# Designing a nanobody against a VapC family toxin

The target is a bacterial VapC family toxin, the toxic component of a type II toxin-antitoxin system. The binder is a 124-residue nanobody that meets a mostly helical surface of the toxin. All structures and all changes in binding described here are computed, not measured.

Target sequence: MEDKYLIDTNVIIYYLDNRIPKQEIKKVEWIFKNSFNISTITKIEVLGWHKIKENEKKKIAQFINNAKVFYLDSSIEEKSIEIKQKNKIATPDTIIGATAILNNYIVVSRNYRDFTKIEGVRNYNPFENV

Starting nanobody: QVQLVESGGGLVQTGDSLRLSCAASGRLFIFMSPGWFRQAPGKERELVAAIFWSDDSTYYADFAKGRFTISRDNAKNMLYLRMSSLKPEDTAVYYCAAKPGLRDDYSPEEMRYWGQGTQVTVSS

Here is the predicted structure of the unmutated complex.
Amino acid sequence: MEDKYLIDTNVIIYYLDNRIPKQEIKKVEWIFKNSFNISTITKIEVLGWHKIKENEKKKIAQFINNAKVFYLDSSIEEKSIEIKQKNKIATPDTIIGATAILNNYIVVSRNYRDFTKIEGVRNYNPFENV
Amino acid sequence: QVQLVESGGGLVQTGDSLRLSCAASGRLFIFMSPGWFRQAPGKERELVAAIFWSDDSTYYADFAKGRFTISRDNAKNMLYLRMSSLKPEDTAVYYCAAKPGLRDDYSPEEMRYWGQGTQVTVSS
């Protein structure tokens, strides 16, 4: 049984900007090919990023179109509420963490977010040794 | 994993045309910025031409402008270099290379995937 992943915003941007560490690029590309799952939060953050140039929007949207997108349904909402009650964590991160827990996904993230504080969330950081 | 395999090299005469092909494997190639490089004996590897993924714009080294045309076929997972008006100084091993999409830095150090190369020899 192979692991499945939920990918956070920064990993997508760093990949497209050729900034994933050389030793991790193989695993990150495997994830994009075989387990490209994102929260609707991630979709909003990537496609809504104010530094994206107008000529890049269409291409980045084409890349994101390969992802399975998890929207906020009642089960994710209820789990997010539980996480929020137990932790001082921003709502976007609780939704991503809830999505990961309910689907048994590993969150792929660079340590900007407080996912490691959420009980039950597993994390893969491609930048851990940078 | 992206793998790149060049073909189409060979021995040709001054003034001839030649089309190099690069077959890519892997679904992620269409989200990459590819390029052609060349390396003559005793010289450093140099960029010949590139396609920038974000806007499909092309770049040509000065020696290639007007003579070489880079193109890609995403449906076939192919990159091409059509070379015309070939000169003896175009003699080199030609390499296909690629990197993830948004950056326009095509130094050899920034490329993540390389083919094994195909020899082009232009006789006088």
């Amino acid at each position: 049984m192979e692991d499945k992943y939920l990918i956070d915003t920064n990993v997508i941007i760093y990949y497209l900007d050729n900034r994933i560490p050389k030793q991790e690029i193989k695993k990150v590309e495997w994830i994009f090919k075989n387990s490209f799952n994102i929260s609707t939060i991630t979709k909003i953050e990537v496609l809504g990023w104010h530094k994206i140039k107008e000529n890049e929007k269409k291409k980045i949207a084409q890349f994101i179109n390969n992802a399975k997108v998890f929207y906020l349904d009642s089960s994710i909402e209820e789990k997010s509420i539980e996480i929020k009650q137990k932790n001082k964590i921003a709502t976007p991160d609780t939704i991503i963490g809830a999505t990961a827990i309910l689907n048994n996904y590993i969150v792929v993230s660079r340590n900007y977010r407080d996912f490691t504080k959420i009980e039950g969330v597993r994390n893969y950081n491609p930048f851990e040794n940078v | 994993q992206v793998q790149l395999v060049e073909s189409g090299g060979g021995l040709v005469q001054t003034g001839d045309s030649l089309r190099l092909s690069c077959a890519a494997s892997g679904r992620l190639f269409i989200f990459m910025s590819p390029g052609w490089f060349r390396q003559a004996p005793g010289k450093e590897r140099e960029l010949v031409a590139a396609i920038f993924w974000s806007d499909d714009s092309t770049y040509y080294a000065d020696f290639a402008k007007g003579r070489f045309t880079i193109s890609r076929d995403n449906a076939k997972n192919m990159l091409y270099l059509r070379m015309s008006s070939l000169k003896p100084e175009d003699t080199a091993v030609y390499y296909c290379a690629a990197k993830p999409g948004l950056r326009d830095d095509y130094s050899p150090e920034e490329m993540r995937y390389w083919g094994q190369g195909t020899q082009v020899t232009v006789s006088s």

Numbering runs sequentially along each chain and follows no antibody scheme. In the starting model, the nanobody's CDR3 lies against target Tyr15 through Asn18 and reaches target Lys22, Ile25 and Glu29. CDR2 faces target Leu16, Asn55 and Lys59, while CDR1 touches target Glu29, Lys33, Phe63 and Asn66.

Each round alters the parent sequence, meaning the best design so far, and a variant replaces it only if predicted to bind better. Below, the toxin's residues are marked "target", and all others belong to the nanobody.

Round 1. The Pro100Leu + Gly101Trp + Arg112Ala variant's engagement with the target likely fades sharply. In the parent's CDR3, Pro100 rests on target Tyr15 and Asn18, Gly101 forms a backbone hydrogen bond with target Leu16, and Arg112 hydrogen-bonds to target Asn18 and Ile20. The variant has no reliable modelled position. Added bulk may crowd the loop, and alanine cannot replace arginine's side-chain bonds, but these effects cannot be separated.

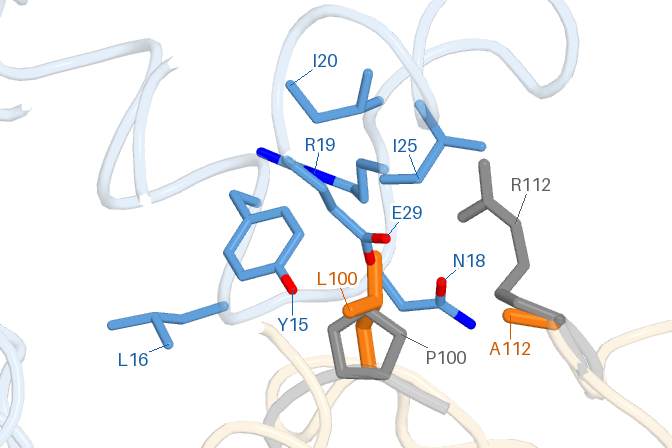
Arg112Ala and Pro100Leu overlaid on the parent pose near target Tyr15, Asn18 and Ile20, with old side chains gray, new ones orange and target residues blue. Only one of the repeated predictions is pictured each time, with dashes for its possible hydrogen bonds; only those that persist from model to model count as bonds in the text.

Round 2. Leu28Tyr + Met32Trp + Lys99Asn brings a probable severe impairment. In the parent's CDR1, Leu28 lies against target Glu29 and Met32 grazes target Tyr15 and Glu29, while Lys99 in CDR3 just reaches target Asn18. The variant's placement is uncertain. The aromatic rings may need more room than this surface offers, though the loss of lysine could matter as much.

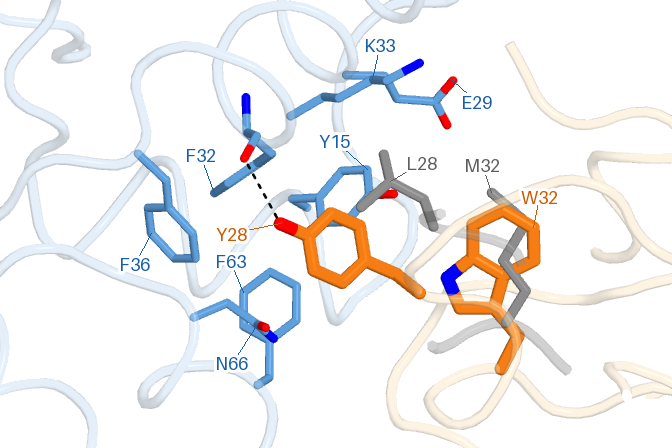
Leu28Tyr and Met32Trp with target Tyr15, Glu29 and Phe32.

Round 3. Leu28Arg + Trp53Arg + Asp56Arg is predicted to be a large regression from the parent sequence. Besides replacing Leu28, it removes the CDR2 ring that covers target Leu16 and Lys59, along with the salt bridge from Asp56 to that lysine. No dependable complex emerges. Placing positive charges beside target Lys59 is a plausible cause.

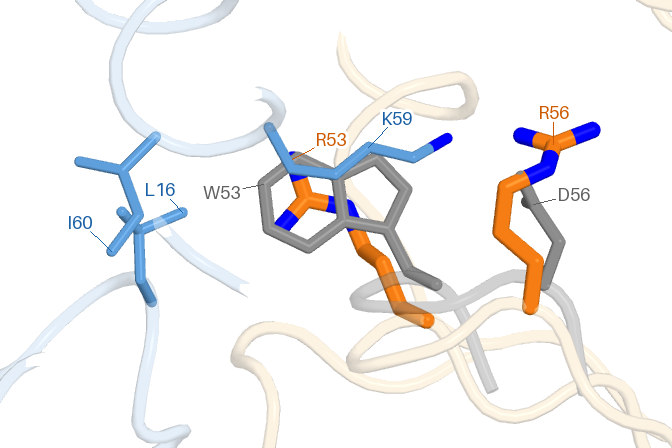
Trp53Arg and Asp56Arg overlaid on the parent pose, with target Leu16, Lys59 and Ile60.

Round 4. The Asp55Leu + Pro100Phe + Arg103Thr variant shows much poorer predicted binding. In the parent, Asp55 in CDR2 hydrogen-bonds to target Asn55, and Arg103 in CDR3 lies against target Asp17. Leucine's side chain cannot make that bond, threonine lacks arginine's reach, and phenylalanine is larger and less constrained than proline. Any of these could explain why the variant finds no clear position.

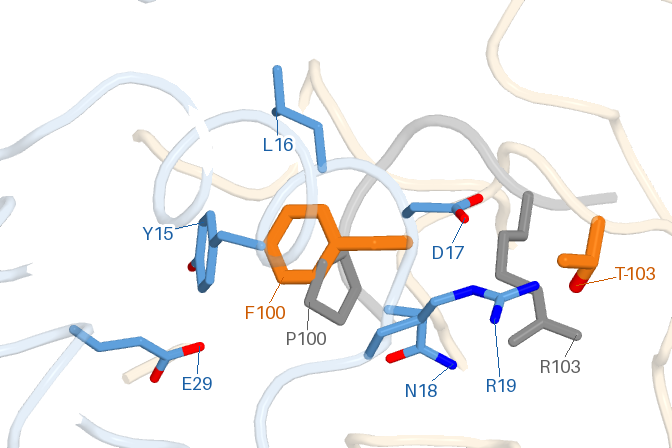
Pro100Phe and Arg103Thr with target Tyr15, Asp17 and Asn18.

Round 5. Following Trp53Tyr + Leu102Ile + Arg112Phe, the target is expected to be bound far less well than by the parent sequence. Leu102 in CDR3 normally bonds backbone to backbone with target Leu16 and nestles against target Leu16, Glu56 and Ile60. Isoleucine branches closer to the backbone, tyrosine offers a smaller ring than tryptophan, and phenylalanine lacks arginine's hydrogen-bond donors. With the complex unresolved, no single change can be blamed.

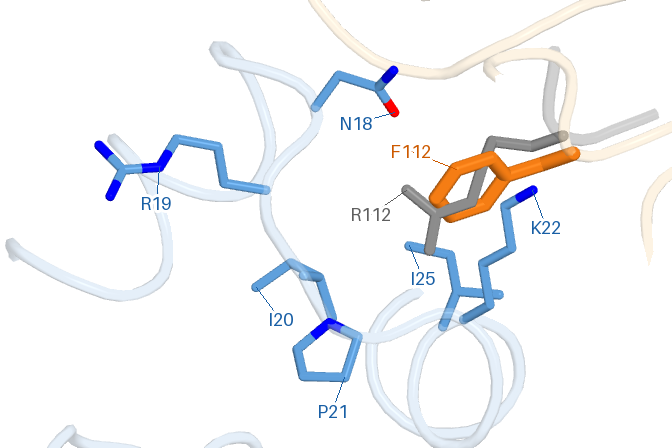
Arg112Phe with target Asn18, Ile20, Lys22 and Ile25.

Round 6. With Phe31Arg + Trp53Glu + Lys99Leu, engagement with the target likely weakens greatly. Phe31 in CDR1 sits on target Phe63 and Asn66 in the parent, and Trp53 covers target Leu16. The model cannot place the variant securely. Charged side chains probably suit these largely nonpolar contacts poorly, although Lys99Leu may also contribute.

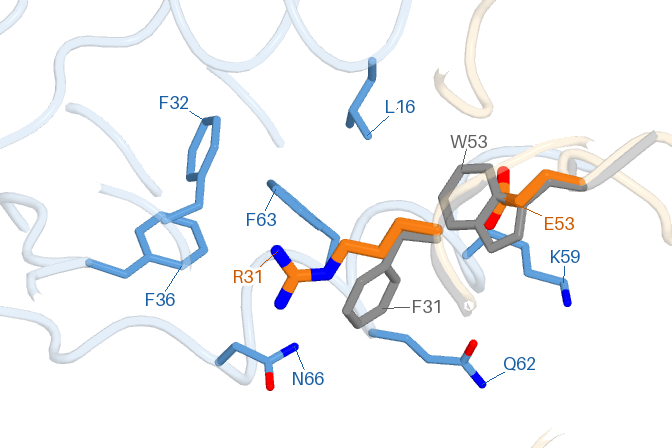
Phe31Arg and Trp53Glu overlaid on the parent pose, with target Leu16, Lys59, Phe63 and Asn66.

Round 7. Leu28Arg + Trp53Ser + Arg103Pro is a probable major setback. Serine is too small to span target Leu16 and Lys59 as tryptophan does, and proline may distort CDR3 beside target Asp17. Arginine at 28 could in principle pair with target Glu29, but there is no trustworthy complex in which to check.

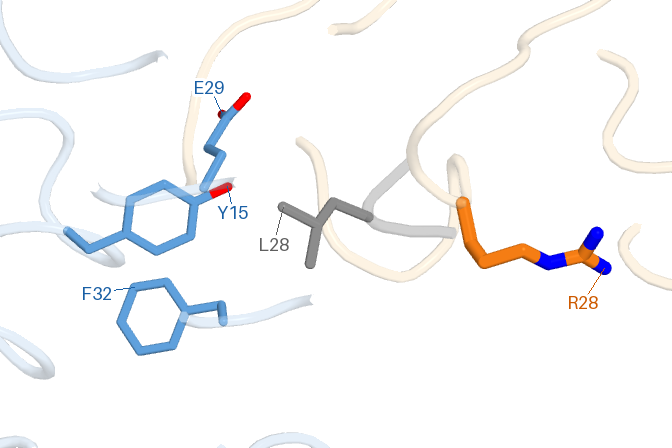
Leu28Arg overlaid on the parent pose, with target Tyr15, Glu29 and Phe32.

Round 8. Ser54Thr leaves predicted binding about level with the parent sequence. Serine at this CDR2 position only brushes target Asn55, Glu56 and Lys59, whereas threonine settles against target Glu56. The extra methyl group apparently fits but adds little, and the change is not kept.

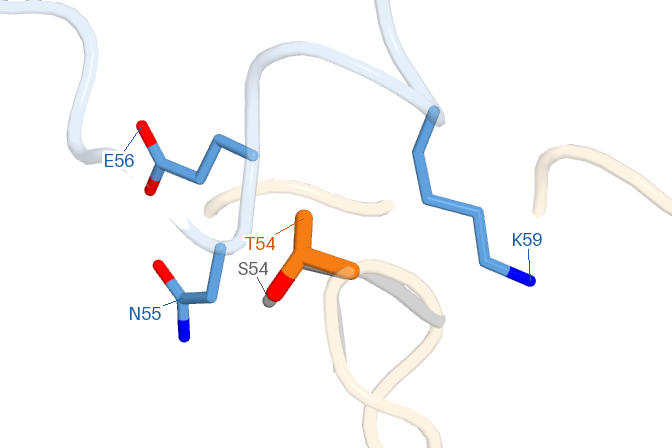
Ser54Thr with target Asn55, Glu56 and Lys59.

Round 9. The Asp56Gly variant shows poorer predicted binding. The salt bridge to target Lys59 disappears, and glycine makes no lasting contact in its place. Ser54 comes to rest on target Glu56, apparently without compensating. This single change suggests that an acidic partner for target Lys59 is valuable, though glycine may also loosen CDR2.

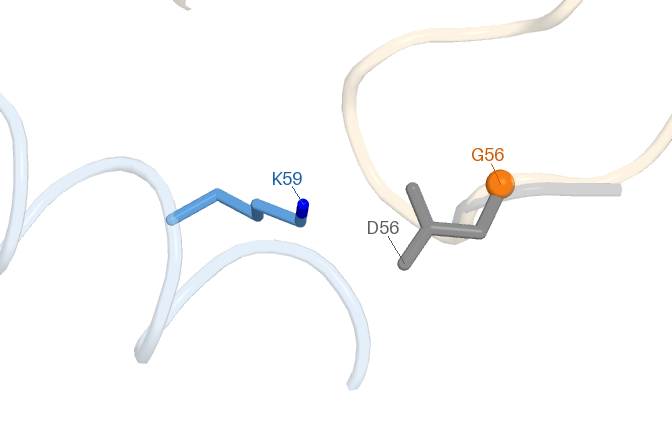
Asp56Gly with target Lys59.

Round 10. After Leu28Phe + Gly101Asp + Leu102Pro, the target should be held far more weakly, by prediction. In the parent, both Gly101 and Leu102 bond to the backbone of target Leu16. Proline has no amide hydrogen to donate, and aspartate puts a negative charge near target Asp17. Either could explain the uncertain placement, as could the larger side chain at 28. The starting nanobody remains the parent.

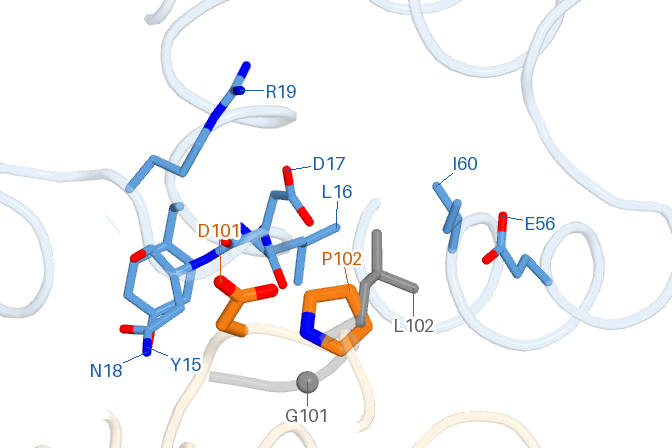
Leu102Pro and Gly101Asp overlaid on the parent pose, with target Leu16, Asp17, Glu56 and Ile60.

Round 11. The Tyr113His variant's engagement with the target likely strengthens. At this CDR3 position, histidine keeps tyrosine's hydrogen bond to target Glu29 without pressing against it, and Leu28 gains contact with target Phe32. Meanwhile, Arg112 loses its bonds to the backbone of target Asn18 and Ile20, leaves target Ile25 and approaches the like-charged target Lys22. The smaller ring may suit the space beside the glutamate, but these mixed contacts do not fully explain the gain. His113 is carried forward.

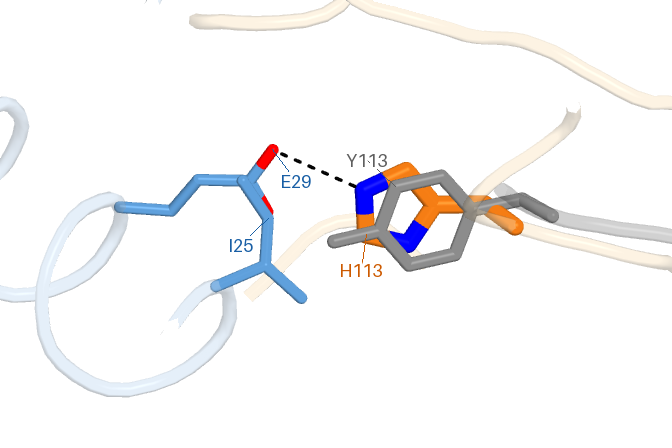
Tyr113His with target Ile25 and Glu29.

Round 12. Lys99Thr + Pro100Phe + His113Tyr amounts to a probable steep loss. It shortens the side chain near target Asn18, puts a bulky ring where proline meets target Tyr15, and restores tyrosine beside target Glu29. The variant cannot be positioned reliably, so this round alone does not apportion the damage.

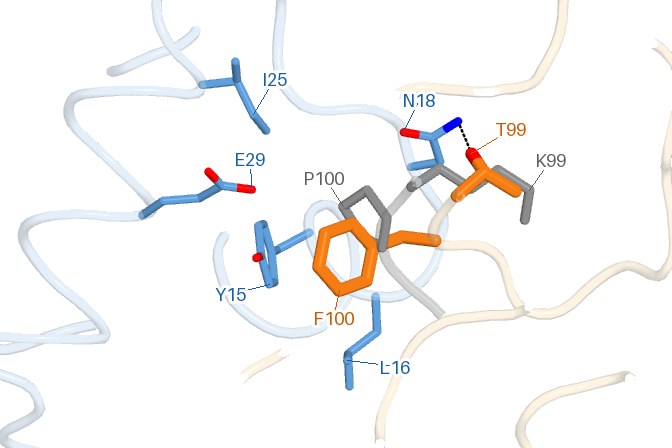
Pro100Phe and Lys99Thr with target Tyr15, Leu16 and Asn18.

Round 13. Leu28Ser + Met32Lys + Pro100Val is predicted to fall far behind the parent sequence. Serine offers little surface to replace Leu28 on target Glu29 and Phe32, lysine adds charge near target Tyr15, and valine relaxes proline's backbone constraint. Again no firm complex forms in the model. Every variant lacking Pro100 so far has fared badly, but always with other changes present.

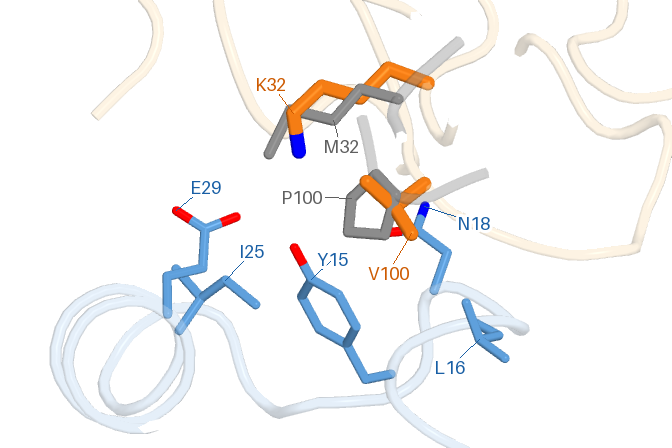
Pro100Val and Met32Lys with target Tyr15, Asn18 and Glu29.

Round 14. The Arg27Lys variant shows better predicted binding. Like arginine, lysine at this CDR1 position lies against target Lys33 and hydrogen-bonds to its backbone. The charge is also conserved, so the contacts offer no explanation for the gain. Lys27 joins His113 in the parent sequence.

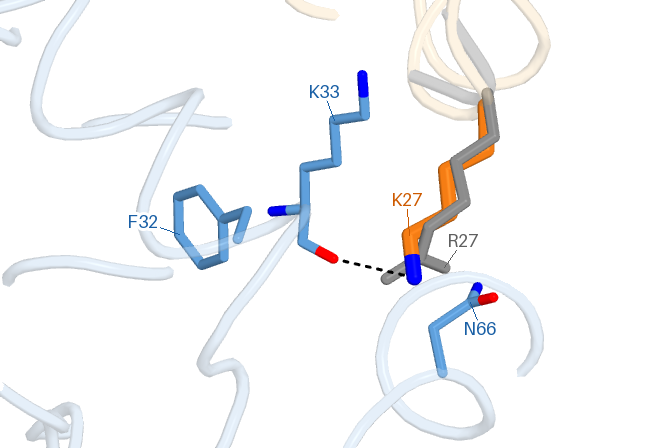
Arg27Lys with target Phe32, Lys33 and Asn66.

Round 15. With Lys99Thr alone, the target is expected to be bound much less well than by the parent sequence. Threonine forms a hydrogen bond to target Asn18, which lysine scarcely touches, yet Trp53 loses contact with target Ile60. Lysine may help shape the binding loops, an inference consistent with the poor predictions for combinations containing Asn99, Leu99 or Thr99. A new hydrogen bond does not guarantee a better design, and Lys99 stays.

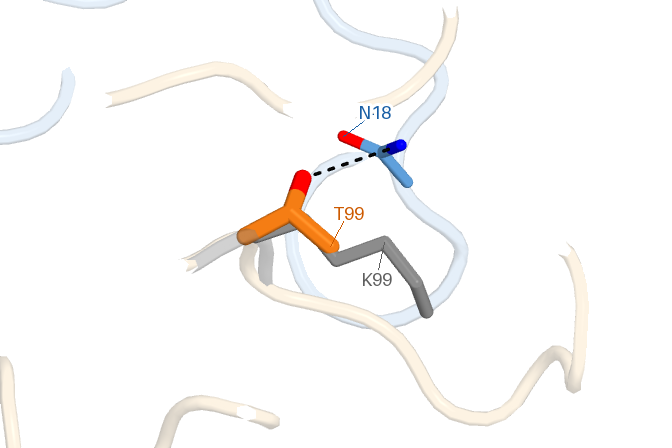
Lys99Thr with target Asn18.

Round 16. Under His113Tyr, engagement with the target likely drops a long way. Tyrosine keeps the hydrogen bond to target Glu29 and again presses on it. Lys99 and Arg112 gain contacts with target Asn18, Arg112 withdraws from target Lys22, and Glu110 forms a salt bridge with target Arg19. However, Phe31 leaves target Asn66 and Trp53 leaves target Ile60. The larger ring may shift the nanobody at the expense of CDR1 and CDR2 packing. The result agrees with round 11, and histidine stays.

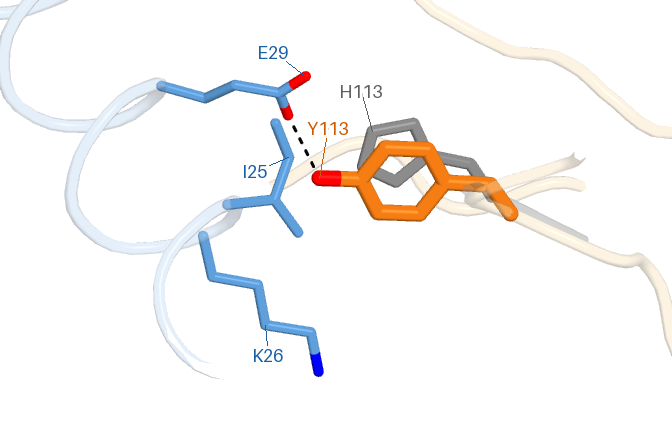
His113Tyr with target Ile25, Lys26 and Glu29.

Round 17. Leu102Tyr is a probable impairment. Tyrosine preserves leucine's backbone bond to target Leu16 and its contacts with target Leu16 and Glu56. Elsewhere, the Trp53 backbone gains a hydrogen bond to target Lys59, while Lys27 loses its bond to target Lys33. A rigid ring may fit here less comfortably than an aliphatic chain, though the local contacts do not show why. The change is dropped.

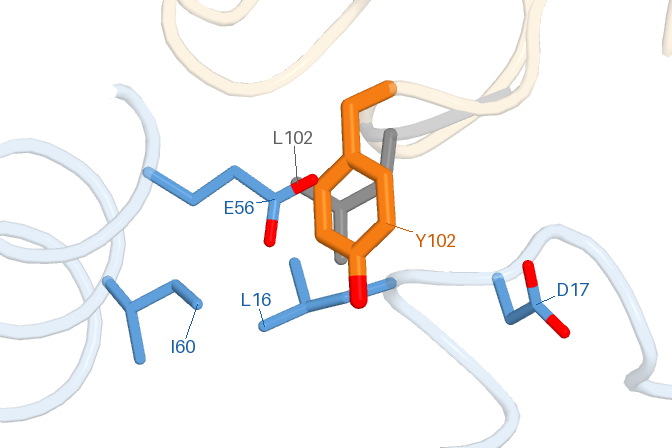
Leu102Tyr with target Leu16, Asp17, Glu56 and Ile60.

Round 18. Ile30Glu + Ser54Ala + Leu102Met is a predicted improvement on the parent sequence. Ile30 in CDR1 has no consistent target contact, whereas Glu30 forms a salt bridge and a backbone hydrogen bond with target Lys59. Ala54 rests on target Glu56, and flexible Met102 keeps leucine's contacts while reaching target Asp17. Phe52 also meets target Glu56, Trp53 hydrogen-bonds to it, and Phe31 gains target Lys59 while leaving target Asn66. Lys27 releases target Lys33. The new charge pair fits the lesson of round 9, but no variant isolates its contribution. All three changes are kept.

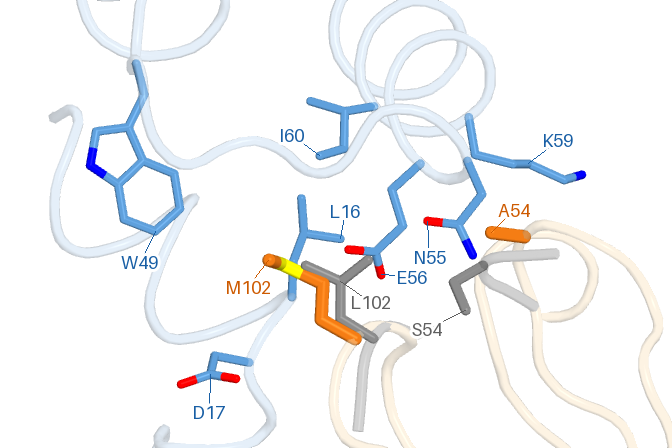
Leu102Met and Ser54Ala with target Leu16, Asp17, Glu56 and Lys59.

The best design overall combines Arg27Lys + Ile30Glu + Ser54Ala + Leu102Met + Tyr113His. Its interface is modelled with confidence, and it is predicted to bind far better than the starting nanobody.

Final nanobody: QVQLVESGGGLVQTGDSLRLSCAASGKLFEFMSPGWFRQAPGKERELVAAIFWADDSTYYADFAKGRFTISRDNAKNMLYLRMSSLKPEDTAVYYCAAKPGMRDDYSPEEMRHWGQGTQVTVSS

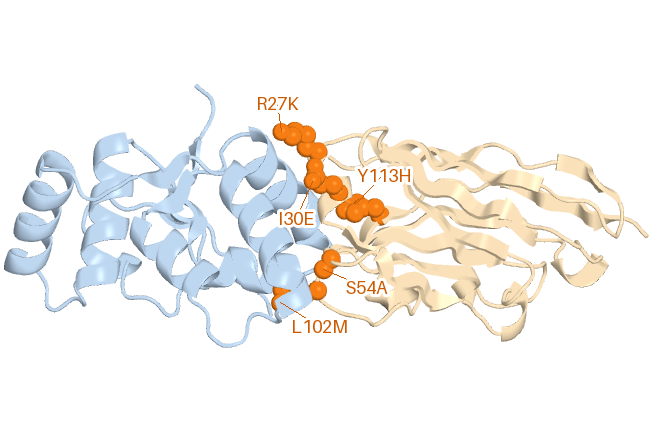
The whole final complex, with the target pale blue, the nanobody pale orange and side chains that differ from the start shown as orange spheres.

The predictions favor a binder whose CDR3 lies closely along target Tyr15 through Asn18. Pro100 packs there, Gly101 and residue 102 bond to the backbone of target Leu16, and Glu110 and Arg112 hydrogen-bond to target Asn18. Position 102 appears to suit a nonaromatic hydrophobic chain, either leucine or methionine. Histidine at 113 is the preferred partner for target Glu29. Lysine is favored at 27 and 99, although neither makes a substantial contact in the final model.

Around target Lys59, the predictions favor acidic partners and aromatic packing. Asp56 supplies the salt bridge in the starting model and Glu30 in the final one, while Asp55 hydrogen-bonds to target Asn55. Trp53 covers target Leu16, Glu56, Lys59 and Ile60, Phe31 meets target Phe63, and Leu28 meets target Phe32. Position 54 accommodates small side chains against target Glu56.

The clearest changes to avoid are threonine at 99, tyrosine at 102 or 113, and glycine at 56, each predicted to weaken binding on its own. Replacing Leu28, Trp53, Pro100, Gly101 or Arg112 also looks risky, although that evidence comes only from combined changes.